The target is an RloB domain-containing protein from Actinomycetes, and the sequence shown may be just one domain of it. The site is a loop rich in acidic residues, together with neighbouring parts of helices and strands. The binder is a nanobody (VHH) of 113 residues.

Target sequence: MPTSRRLPKPLKRSVAQRPELRTIVVFTEGRNSEPDYVNGVKRLPEVRGNVSLRVEIHPEHGVPLTLVQMAIERNRDPEVDECWCIFDVEWPQHHPKLTEAVSLAQEYGIRLAVSNPCFELWLILHHQDHHKFGHTAAVESLSRRLDGRPGKSVDAAKYLPLRKDAVRRAQLLAKRHEREGTPFPNDNPSSGMYLFLQSLEGES

Starting nanobody: DVQLQASGGGSVQAGGSLRLSCVASQNILDFLSMGWYRQVPGSQRERVALIKALFTFYAGSVEGRFTISRDNAKNSIYLQMNNLKPEDSAVYYCRARSPGSYWGQGTQVTVSS

Folding the sequences together gives this model.
Amino acid sequence: MPTSRRLPKPLKRSVAQRPELRTIVVFTEGRNSEPDYVNGVKRLPEVRGNVSLRVEIHPEHGVPLTLVQMAIERNRDPEVDECWCIFDVEWPQHHPKLTEAVSLAQEYGIRLAVSNPCFELWLILHHQDHHKFGHTAAVESLSRRLDGRPGKSVDAAKYLPLRKDAVRRAQLLAKRHEREGTPFPNDNPSSGMYLFLQSLEGES
Amino acid sequence: DVQLQASGGGSVQAGGSLRLSCVASQNILDFLSMGWYRQVPGSQRERVALIKALFTFYAGSVEGRFTISRDNAKNSIYLQMNNLKPEDSAVYYCRARSPGSYWGQGTQVTVSS
């Protein structure tokens, strides 16, 4: 019988190309929903094998431009492979300096996962299509009704099995805005969270 | 699939110079970063230089002697290596991130005393 052999493990390659473990730092406004969701994503088997994910929460001054500036400083660390900022556009009042934040992020290689009007739009897409332009308050209210939660805390375990549907629906929204010529920040509703998930799970 | 082709290695006397090139099969503006690594037998591969957006980084042992640069029109990065020392002898690899990690084939640099 060929023993199914327990071969000794060959010498490990002494190179920094261990299978695709990237260090990613994510900056968010410190809302319970975003960090709850992202920490759930961090635990997915499809993510754990590819990414070392660190979440930075900045609740006091989490305006988009400030988050991007913090991400730029972290991106100076050669051990950090990607920096992401998660933020909202908001409606009826946009966050200040959105265009400046996006331009600066592009210039310094900071990746963005922007939800319009808010992160709850992304949560809704886990459950259903949503094409209607909306106020932040209305989108937040609908999201809470759909999953029955009493506050802003999110049970990521309820959402993550549905994330492929959310990705598909967000992509359809993005295609619709492209076709209709509604560019950022007028692309309500939309969410770039699908780009973030695709990066973490290795889907391009 | 990303393909990286490294070249420019060779043998040189200490104090000499070499210029390494790495050509990518796609637009290098789409990468998150590109850089040069080196390895001697029996050691771990070490980062020598990195370009990440507008930032460049160098290992302390090569700072001031090596310069990484990028030519977007040619989809290439370069490593200009000046004042070479015997301890710089190694196989040099280029690397790109997108977000996966891609490596070029190595190019040997040998610096004689």

Numbering runs sequentially along each chain and follows no antibody scheme. On the target, the loop spans Asp77 to Asp81, with Ile72, Asn75, Arg76, Glu107 and Tyr108 in helices nearby, and Arg22, Glu82 and Arg111 in strands. The structures, like every effect on binding reported here, come from computation and not from experiment. Each step makes substitutions in the nanobody and is compared with the reference, the best design up to that point.

Step 1 makes Leu32→Tyr/Arg95→Lys, and predicted binding is about the same. In CDR1, Tyr32 keeps leucine's contact with target Glu82 and also reaches Arg111. In CDR3, Arg95 has no stable partner, and Lys95 only grazes target Glu20. The pose moves without net benefit, so the starting design remains the reference.

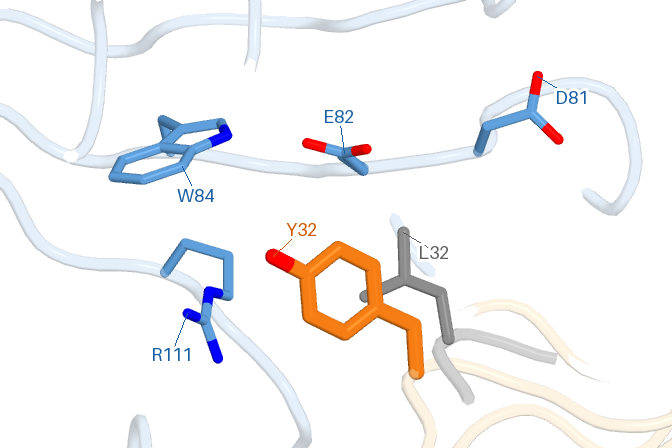
Leu32→Tyr beside target Asp81, Glu82, Trp84 and Arg111, with the old side chain gray, the new one orange and target residues blue. The close-ups each come from a single predicted structure, whose polar contacts are dashed; only those that persist from model to model count as bonds in the text.

Step 2, Ser33→Lys/Arg97→Ser, gives a better predicted binder. Arg97 in CDR3 forms a salt bridge with target Asp81, but sits close to the like charge of target Arg22. Ser97 makes no lasting contact, and Lys33 in CDR1 takes over the bridge from a previously idle position. The pair plausibly keeps the attraction while relieving the repulsion. As the pose adjusts, binder Leu32 gains target Gly109 and binder Ser98 gains Glu82, while framework Arg47 slips off Pro78. Both substitutions carry forward.

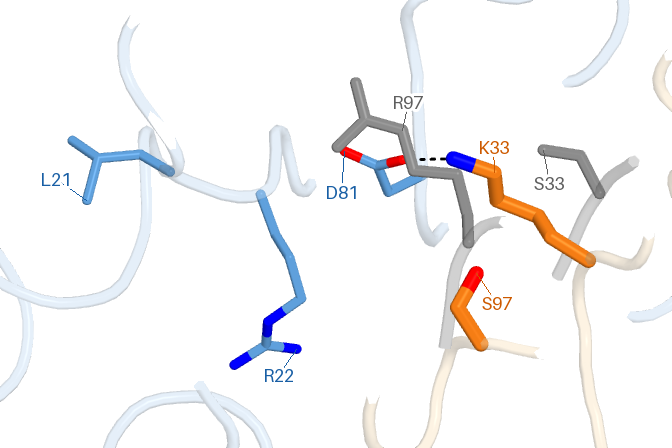
Ser33→Lys and Arg97→Ser with target Leu21, Arg22 and Asp81.

With Leu32→Tyr alone in step 3, the design is far less likely to bind, by the model. Leucine lies against target Glu82, Gly109 and Arg111. Tyrosine keeps these, reaches Asp81, and hydrogen-bonds to Asn75 and the Cys83 backbone, but the pose shifts. The added contacts do not explain the loss. Since step 1 tolerates tyrosine, its cost seems to depend on the surrounding residues.

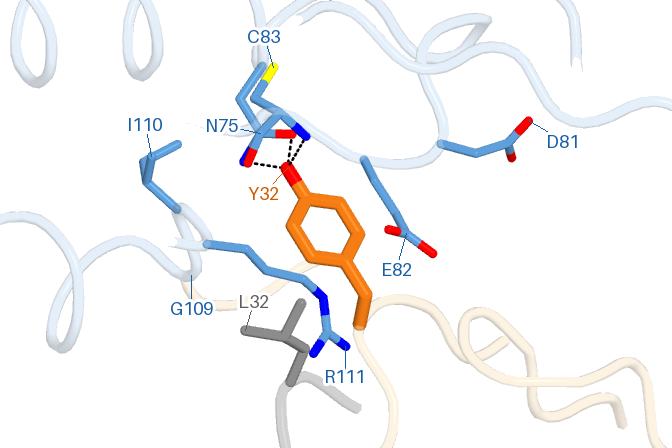
Leu32→Tyr among target Asn75, Asp81, Glu82, Cys83, Gly109 and Arg111.

Step 4 makes Phe55→Ala/Ala59→Leu, both in CDR2, and the result is a much poorer predicted binder. In the reference, Phe55 rests against target Ile72, Asn75, Arg76 and Tyr108, while Ala59 has no steady partner. The variant cannot be placed reliably on the target. Alanine may be too short to span those helices, though Leu59 could share the blame.

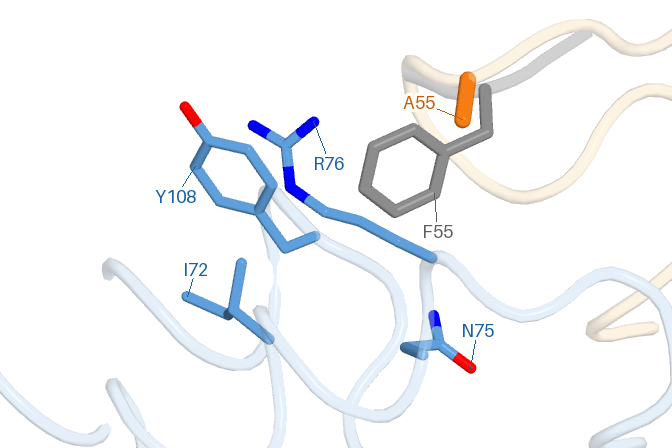
Phe55→Ala with target Ile72, Asn75, Arg76 and Tyr108.

In step 5, Phe55→Leu/Gly100→Leu leaves the design much less likely to bind, by the model. Again no dependable pose emerges. Leucine replaces the ring at 55 with a smaller hydrophobic group, and at 100 it adds bulk to a CDR3 glycine that only brushes target Glu203. Either could be responsible.

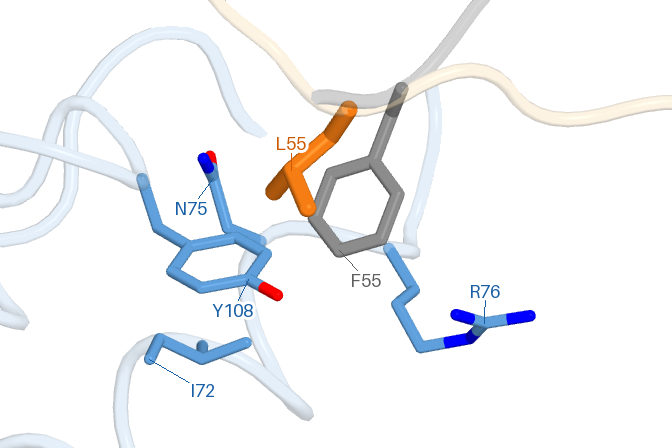
Phe55→Leu with target Ile72, Asn75, Arg76 and Tyr108.

Step 6 makes Phe55→Gln, and the design is more likely to bind, by the model. Glutamine gives up the ring's contact with target Arg76 but stays against Tyr108, and its amide hydrogen-bonds to Asn75 and the Ile72 backbone. This patch apparently rewards a side chain with both reach and polarity. In the shifted pose, binder Lys33 bonds to the backbone of target Pro78, and Arg47 returns to that proline. Binder Lys52 loses a hydrogen bond to Asn75, and Phe57 leaves Arg76. Gln55 joins the reference.

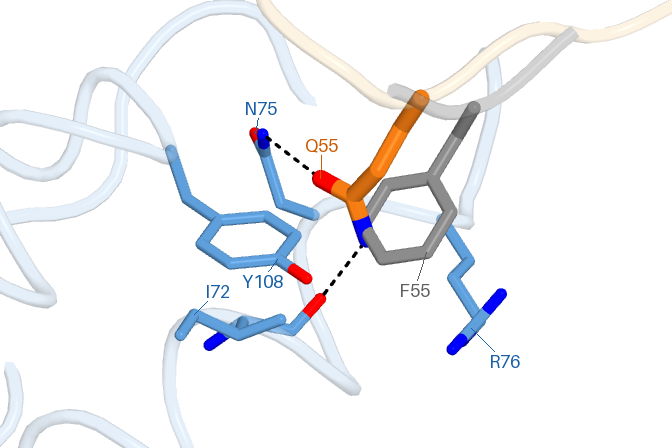
Phe55→Gln with target Ile72, Asn75, Arg76 and Tyr108.

Phe57→Gln, in step 7, yields a poorer predicted binder. Both side chains at this CDR2 position touch target Pro78, but glutamine finds no hydrogen bond here and the pose moves. A flat ring probably covers proline better than a flexible amide does.

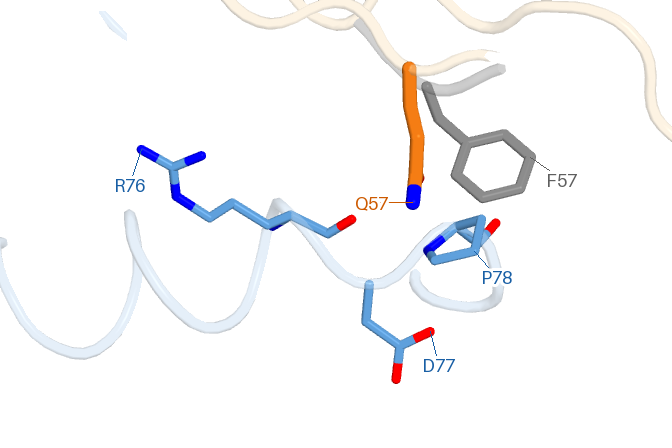
Phe57→Gln near target Arg76, Asp77 and Pro78.

Step 8 makes Lys52→Arg in CDR2, with little change in predicted binding. Arginine keeps lysine's hydrogen bonds to the backbone of target Asn75, Asp77 and Val80, and also leans on Asn75. With the pose altered, binder Lys33 gains a bond to the Val80 backbone, while Gln55 loses its bond to Asn75. Either positive donor seems to suit these backbone carbonyls, and the reference keeps lysine.

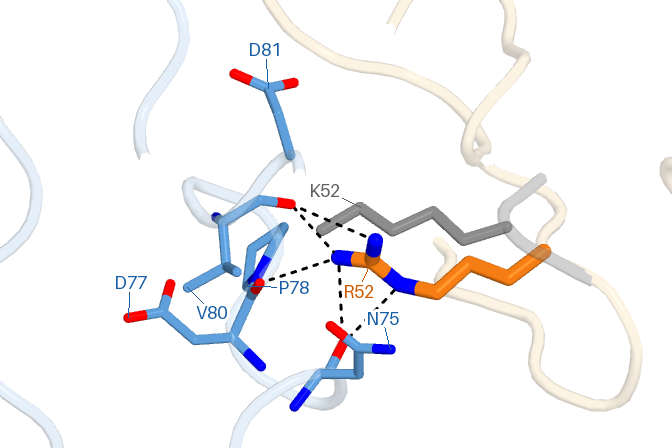
Lys52→Arg with target Asn75, Asp77, Pro78, Val80 and Asp81.

Step 9, Phe57→His/Ser97→Asn, produces a better predicted binder. Histidine preserves a ring against target Pro78. Where Ser97 only skims target Asp81, the longer Asn97 hydrogen-bonds to it, without bringing a positive charge back beside Arg22. That bond is a plausible source of the gain, but neither substitution is tested alone. Both enter the reference.

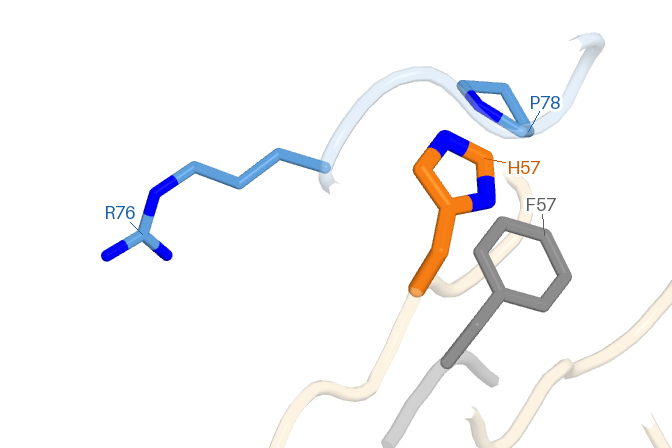
Phe57→His beside target Arg76 and Pro78.

Step 10 makes Leu32→Tyr/Lys33→Ser, and the model rates the design far less likely to bind. Ser33 loses the salt bridge to target Asp81 and the bond to the Pro78 backbone, and Tyr32 lacks leucine's contact with Gly109. In the new pose, binder Arg95 and Arg47 take over the bridge and the backbone bond respectively, and Asn97 meets target Arg22. Binder Ser98, however, loses its hydrogen bond and contact with Glu82. The replacement contacts apparently do not compensate.

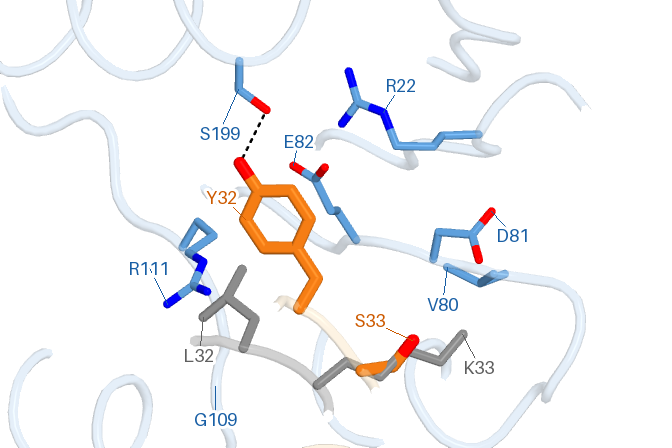
Leu32→Tyr/Lys33→Ser with target Arg22, Asp81, Glu82, Gly109 and Arg111.

With Leu54→Tyr/Asn97→Thr in step 11, the nanobody is a much poorer predicted binder. Tyr54 in CDR2 touches target Glu107 and Tyr108 as leucine does, but its neighbour Gln55 loses its hold on Ile72, Asn75 and Tyr108. The shorter Thr97 merely grazes target Arg22 and Asp81, dropping the hydrogen bond. The larger ring may dislodge Gln55, though the damage could come from either position.

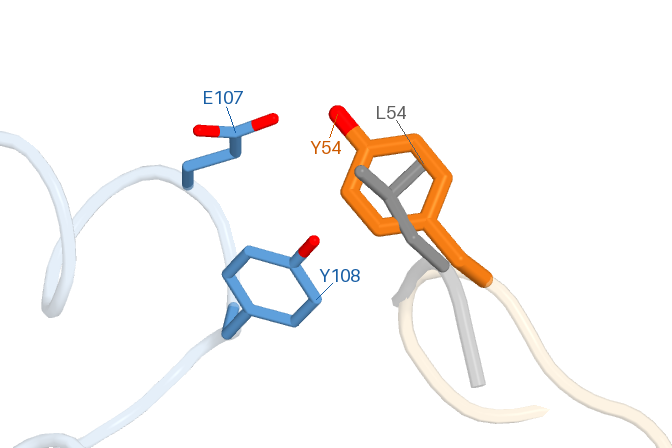
Leu54→Tyr against target Glu107 and Tyr108.

Step 12, Leu32→Gln/Lys33→Tyr, makes the design much less likely to bind, by the model. Gln32 retains target Glu82 but loses Gly109 and Arg111. Tyr33 still touches and hydrogen-bonds to target Asp81, yet it offers no salt bridge and misses the Pro78 backbone. Reduced packing and the lost charge may both contribute.

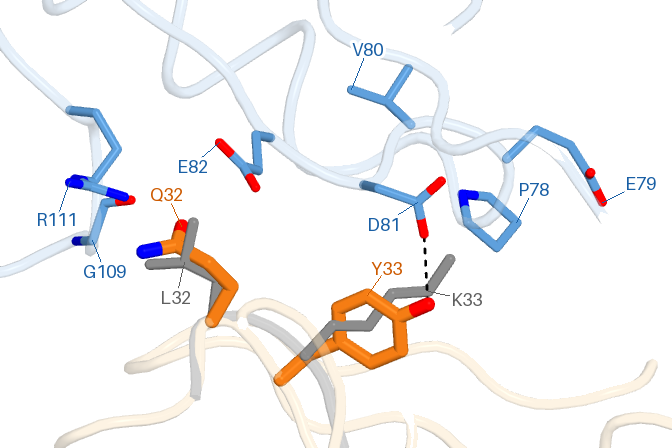
Leu32→Gln/Lys33→Tyr with target Pro78, Asp81, Glu82, Gly109 and Arg111.

Step 13 applies Leu32→Tyr alone to the current reference and gives a far poorer predicted binder. Tyrosine keeps target Glu82 and Arg111 but trades Gly109 for Asp81. The pose shifts, and binder Asn97 loses its bond to Asp81. Together with step 3, this suggests that the ring fits badly in the arrangement established in step 2.

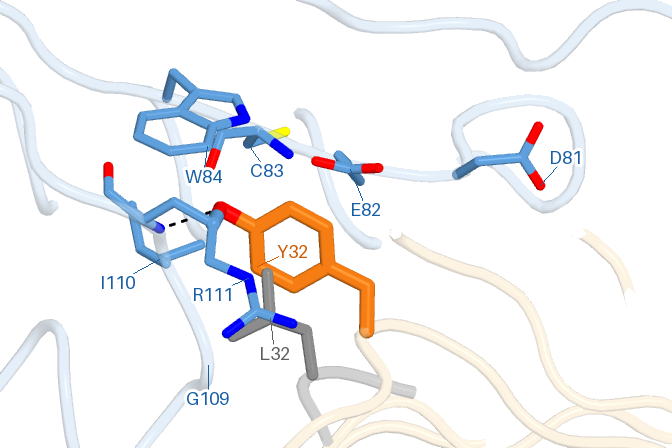
Leu32→Tyr near target Asp81, Glu82, Trp84, Gly109 and Arg111.

In step 14, His57→Ile/Ser98→Asn results in a much poorer predicted binder. Isoleucine stays on target Pro78 and adds Arg76, but Asn98 in CDR3 loses serine's hydrogen bond and contact with Glu82. Binder Pro99 now meets target Arg22, while Leu32 leaves Gly109 and Arg111, and Lys33 no longer lies against Asp81. The losses cluster around CDR1 and CDR3, which hints at Asn98 without clearing Ile57.

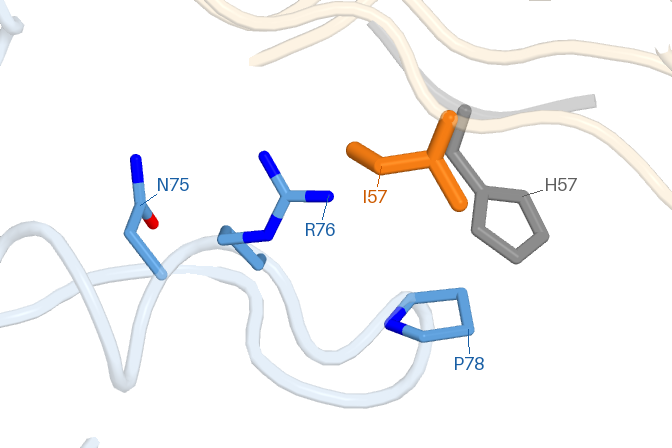
His57→Ile with target Asn75, Arg76 and Pro78.

Step 15 makes Gln55→Leu/Ser98→Ile, and the design is less likely to bind, by the model. Leu55 contacts target Asn75, Arg76 and Tyr108, and Ile98 contacts Arg22, Asp81 and Glu82, but neither side chain can form the hydrogen bonds of the one it replaces. Binder Asn97 also loses its bond to Asp81. Hydrophobic contact seems a poor exchange on so polar a surface.

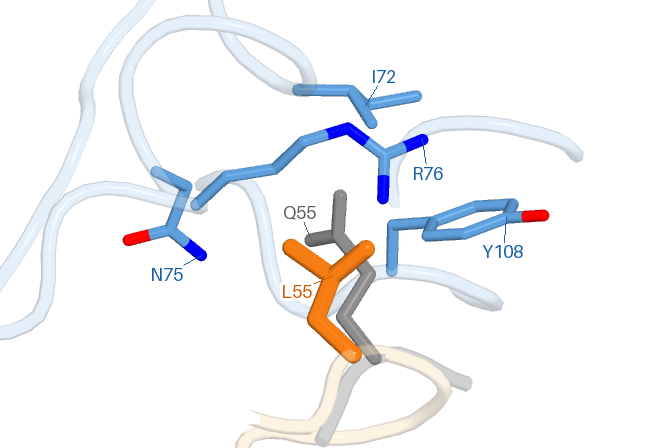
Gln55→Leu with target Ile72, Asn75, Arg76 and Tyr108.

Step 16, Leu32→Asn/Leu50→Phe, leaves a far poorer predicted binder. In the reference, Leu32 sits against target Glu82, Gly109 and Arg111, and Leu50 in CDR2 against Pro78. The variant settles into no trustworthy pose, so there are no new contacts to interpret. Lost packing at 32 and crowding at 50 are both possible causes.

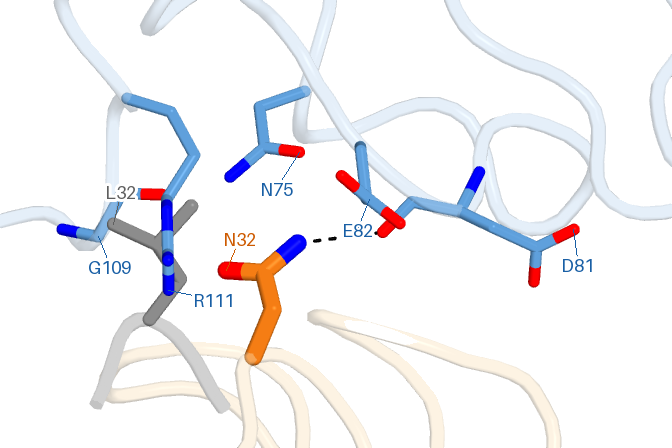
Leu32→Asn with target Asn75, Asp81, Glu82, Gly109 and Arg111.

With Ser98→Lys in step 17, the design is far less likely to bind, by the model. Although target Asp81 and Glu82 are close by, lysine finds no stable partner. Serine's bond to Glu82 disappears, as does the bond from binder Asn97 to Asp81. Nearby opposite charge is apparently not enough when a side chain is too long for its position.

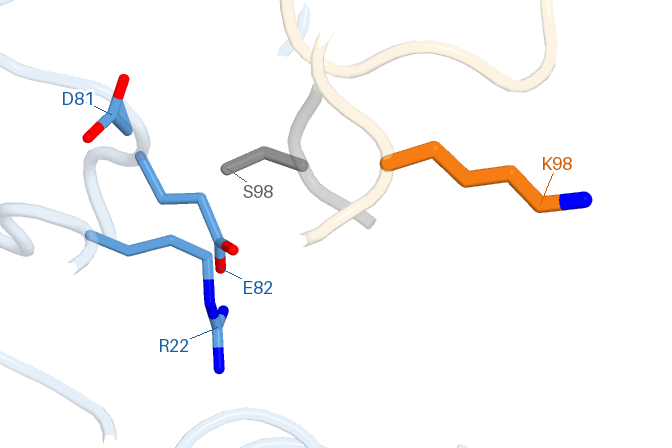
Ser98→Lys near target Arg22, Asp81 and Glu82.

Step 18 makes Ser98→Phe, giving a much poorer predicted binder. The ring abandons target Glu82 for Glu20, Arg22 and Asp81, and the pose moves. Binder Leu32 loses target Gly109, and Lys33 loses its bond to the Pro78 backbone and its close fit against Asp81. Bulk here appears to unsettle CDR1 as well as remove serine's hydrogen bond.

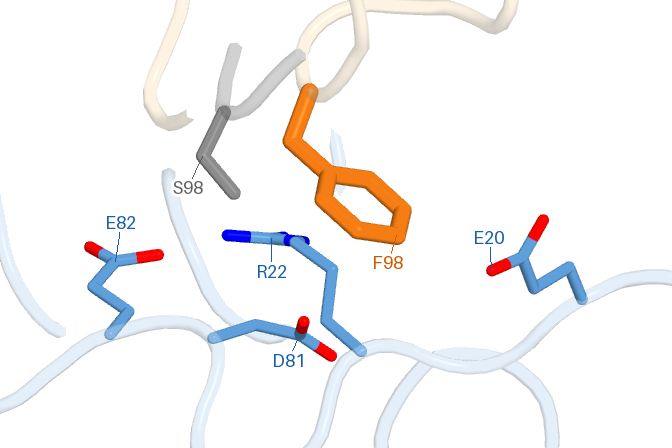
Ser98→Phe with target Glu20, Arg22, Asp81 and Glu82.

The best design overall is the one from step 9, which differs from the start by Ser33→Lys/Phe55→Gln/Phe57→His/Arg97→Asn. It is a far better predicted binder than the starting nanobody, and its interface is modelled with confidence.

Final nanobody: DVQLQASGGGSVQAGGSLRLSCVASQNILDFLKMGWYRQVPGSQRERVALIKALQTHYAGSVEGRFTISRDNAKNSIYLQMNNLKPEDSAVYYCRANSPGSYWGQGTQVTVSS

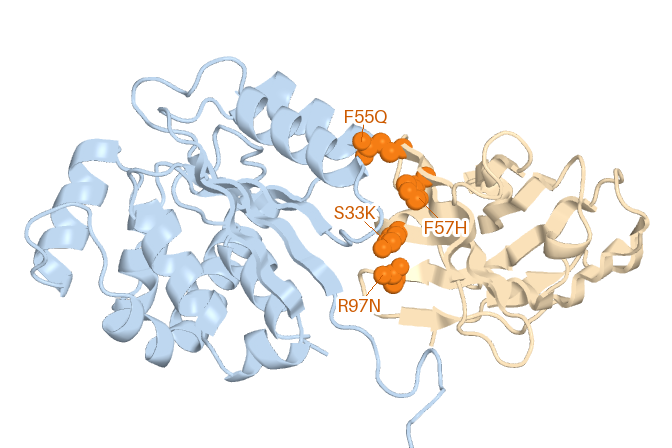
The whole final complex, with the target pale blue, the binder pale orange and side chains that differ from the start as orange spheres.

The predictions favor a binder that meets the target's acidic loop with well-placed positive charges and hydrogen-bond donors. Binder Lys33 pairs with Asp81, and framework Arg47 with Glu79. Position 52, as lysine or arginine, bonds to the backbone of Asn75, Asp77 and Val80. In CDR3, the preferred design has a neutral Asn97 bonding to Asp81 and a small Ser98 bonding to Glu82. At the target's helices, glutamine at 55 does better than phenylalanine, bonding to Ile72 and Asn75 while touching Tyr108.

Modest packing surrounds these polar contacts. Binder Leu32 rests on target Glu82, Gly109 and Arg111, Ala53 and Leu54 cover Tyr108, and Leu50 and a ring at 57 lie against Pro78. The predictions discourage tyrosine at 32 in this arrangement, glutamine at 57 and larger side chains at 98. Paired substitutions also caution, less firmly, against removing the charge at 33 or placing a positive charge beside target Arg22. Extra contacts tend not to help when they displace the hydrogen bonds to Asp81 and Glu82.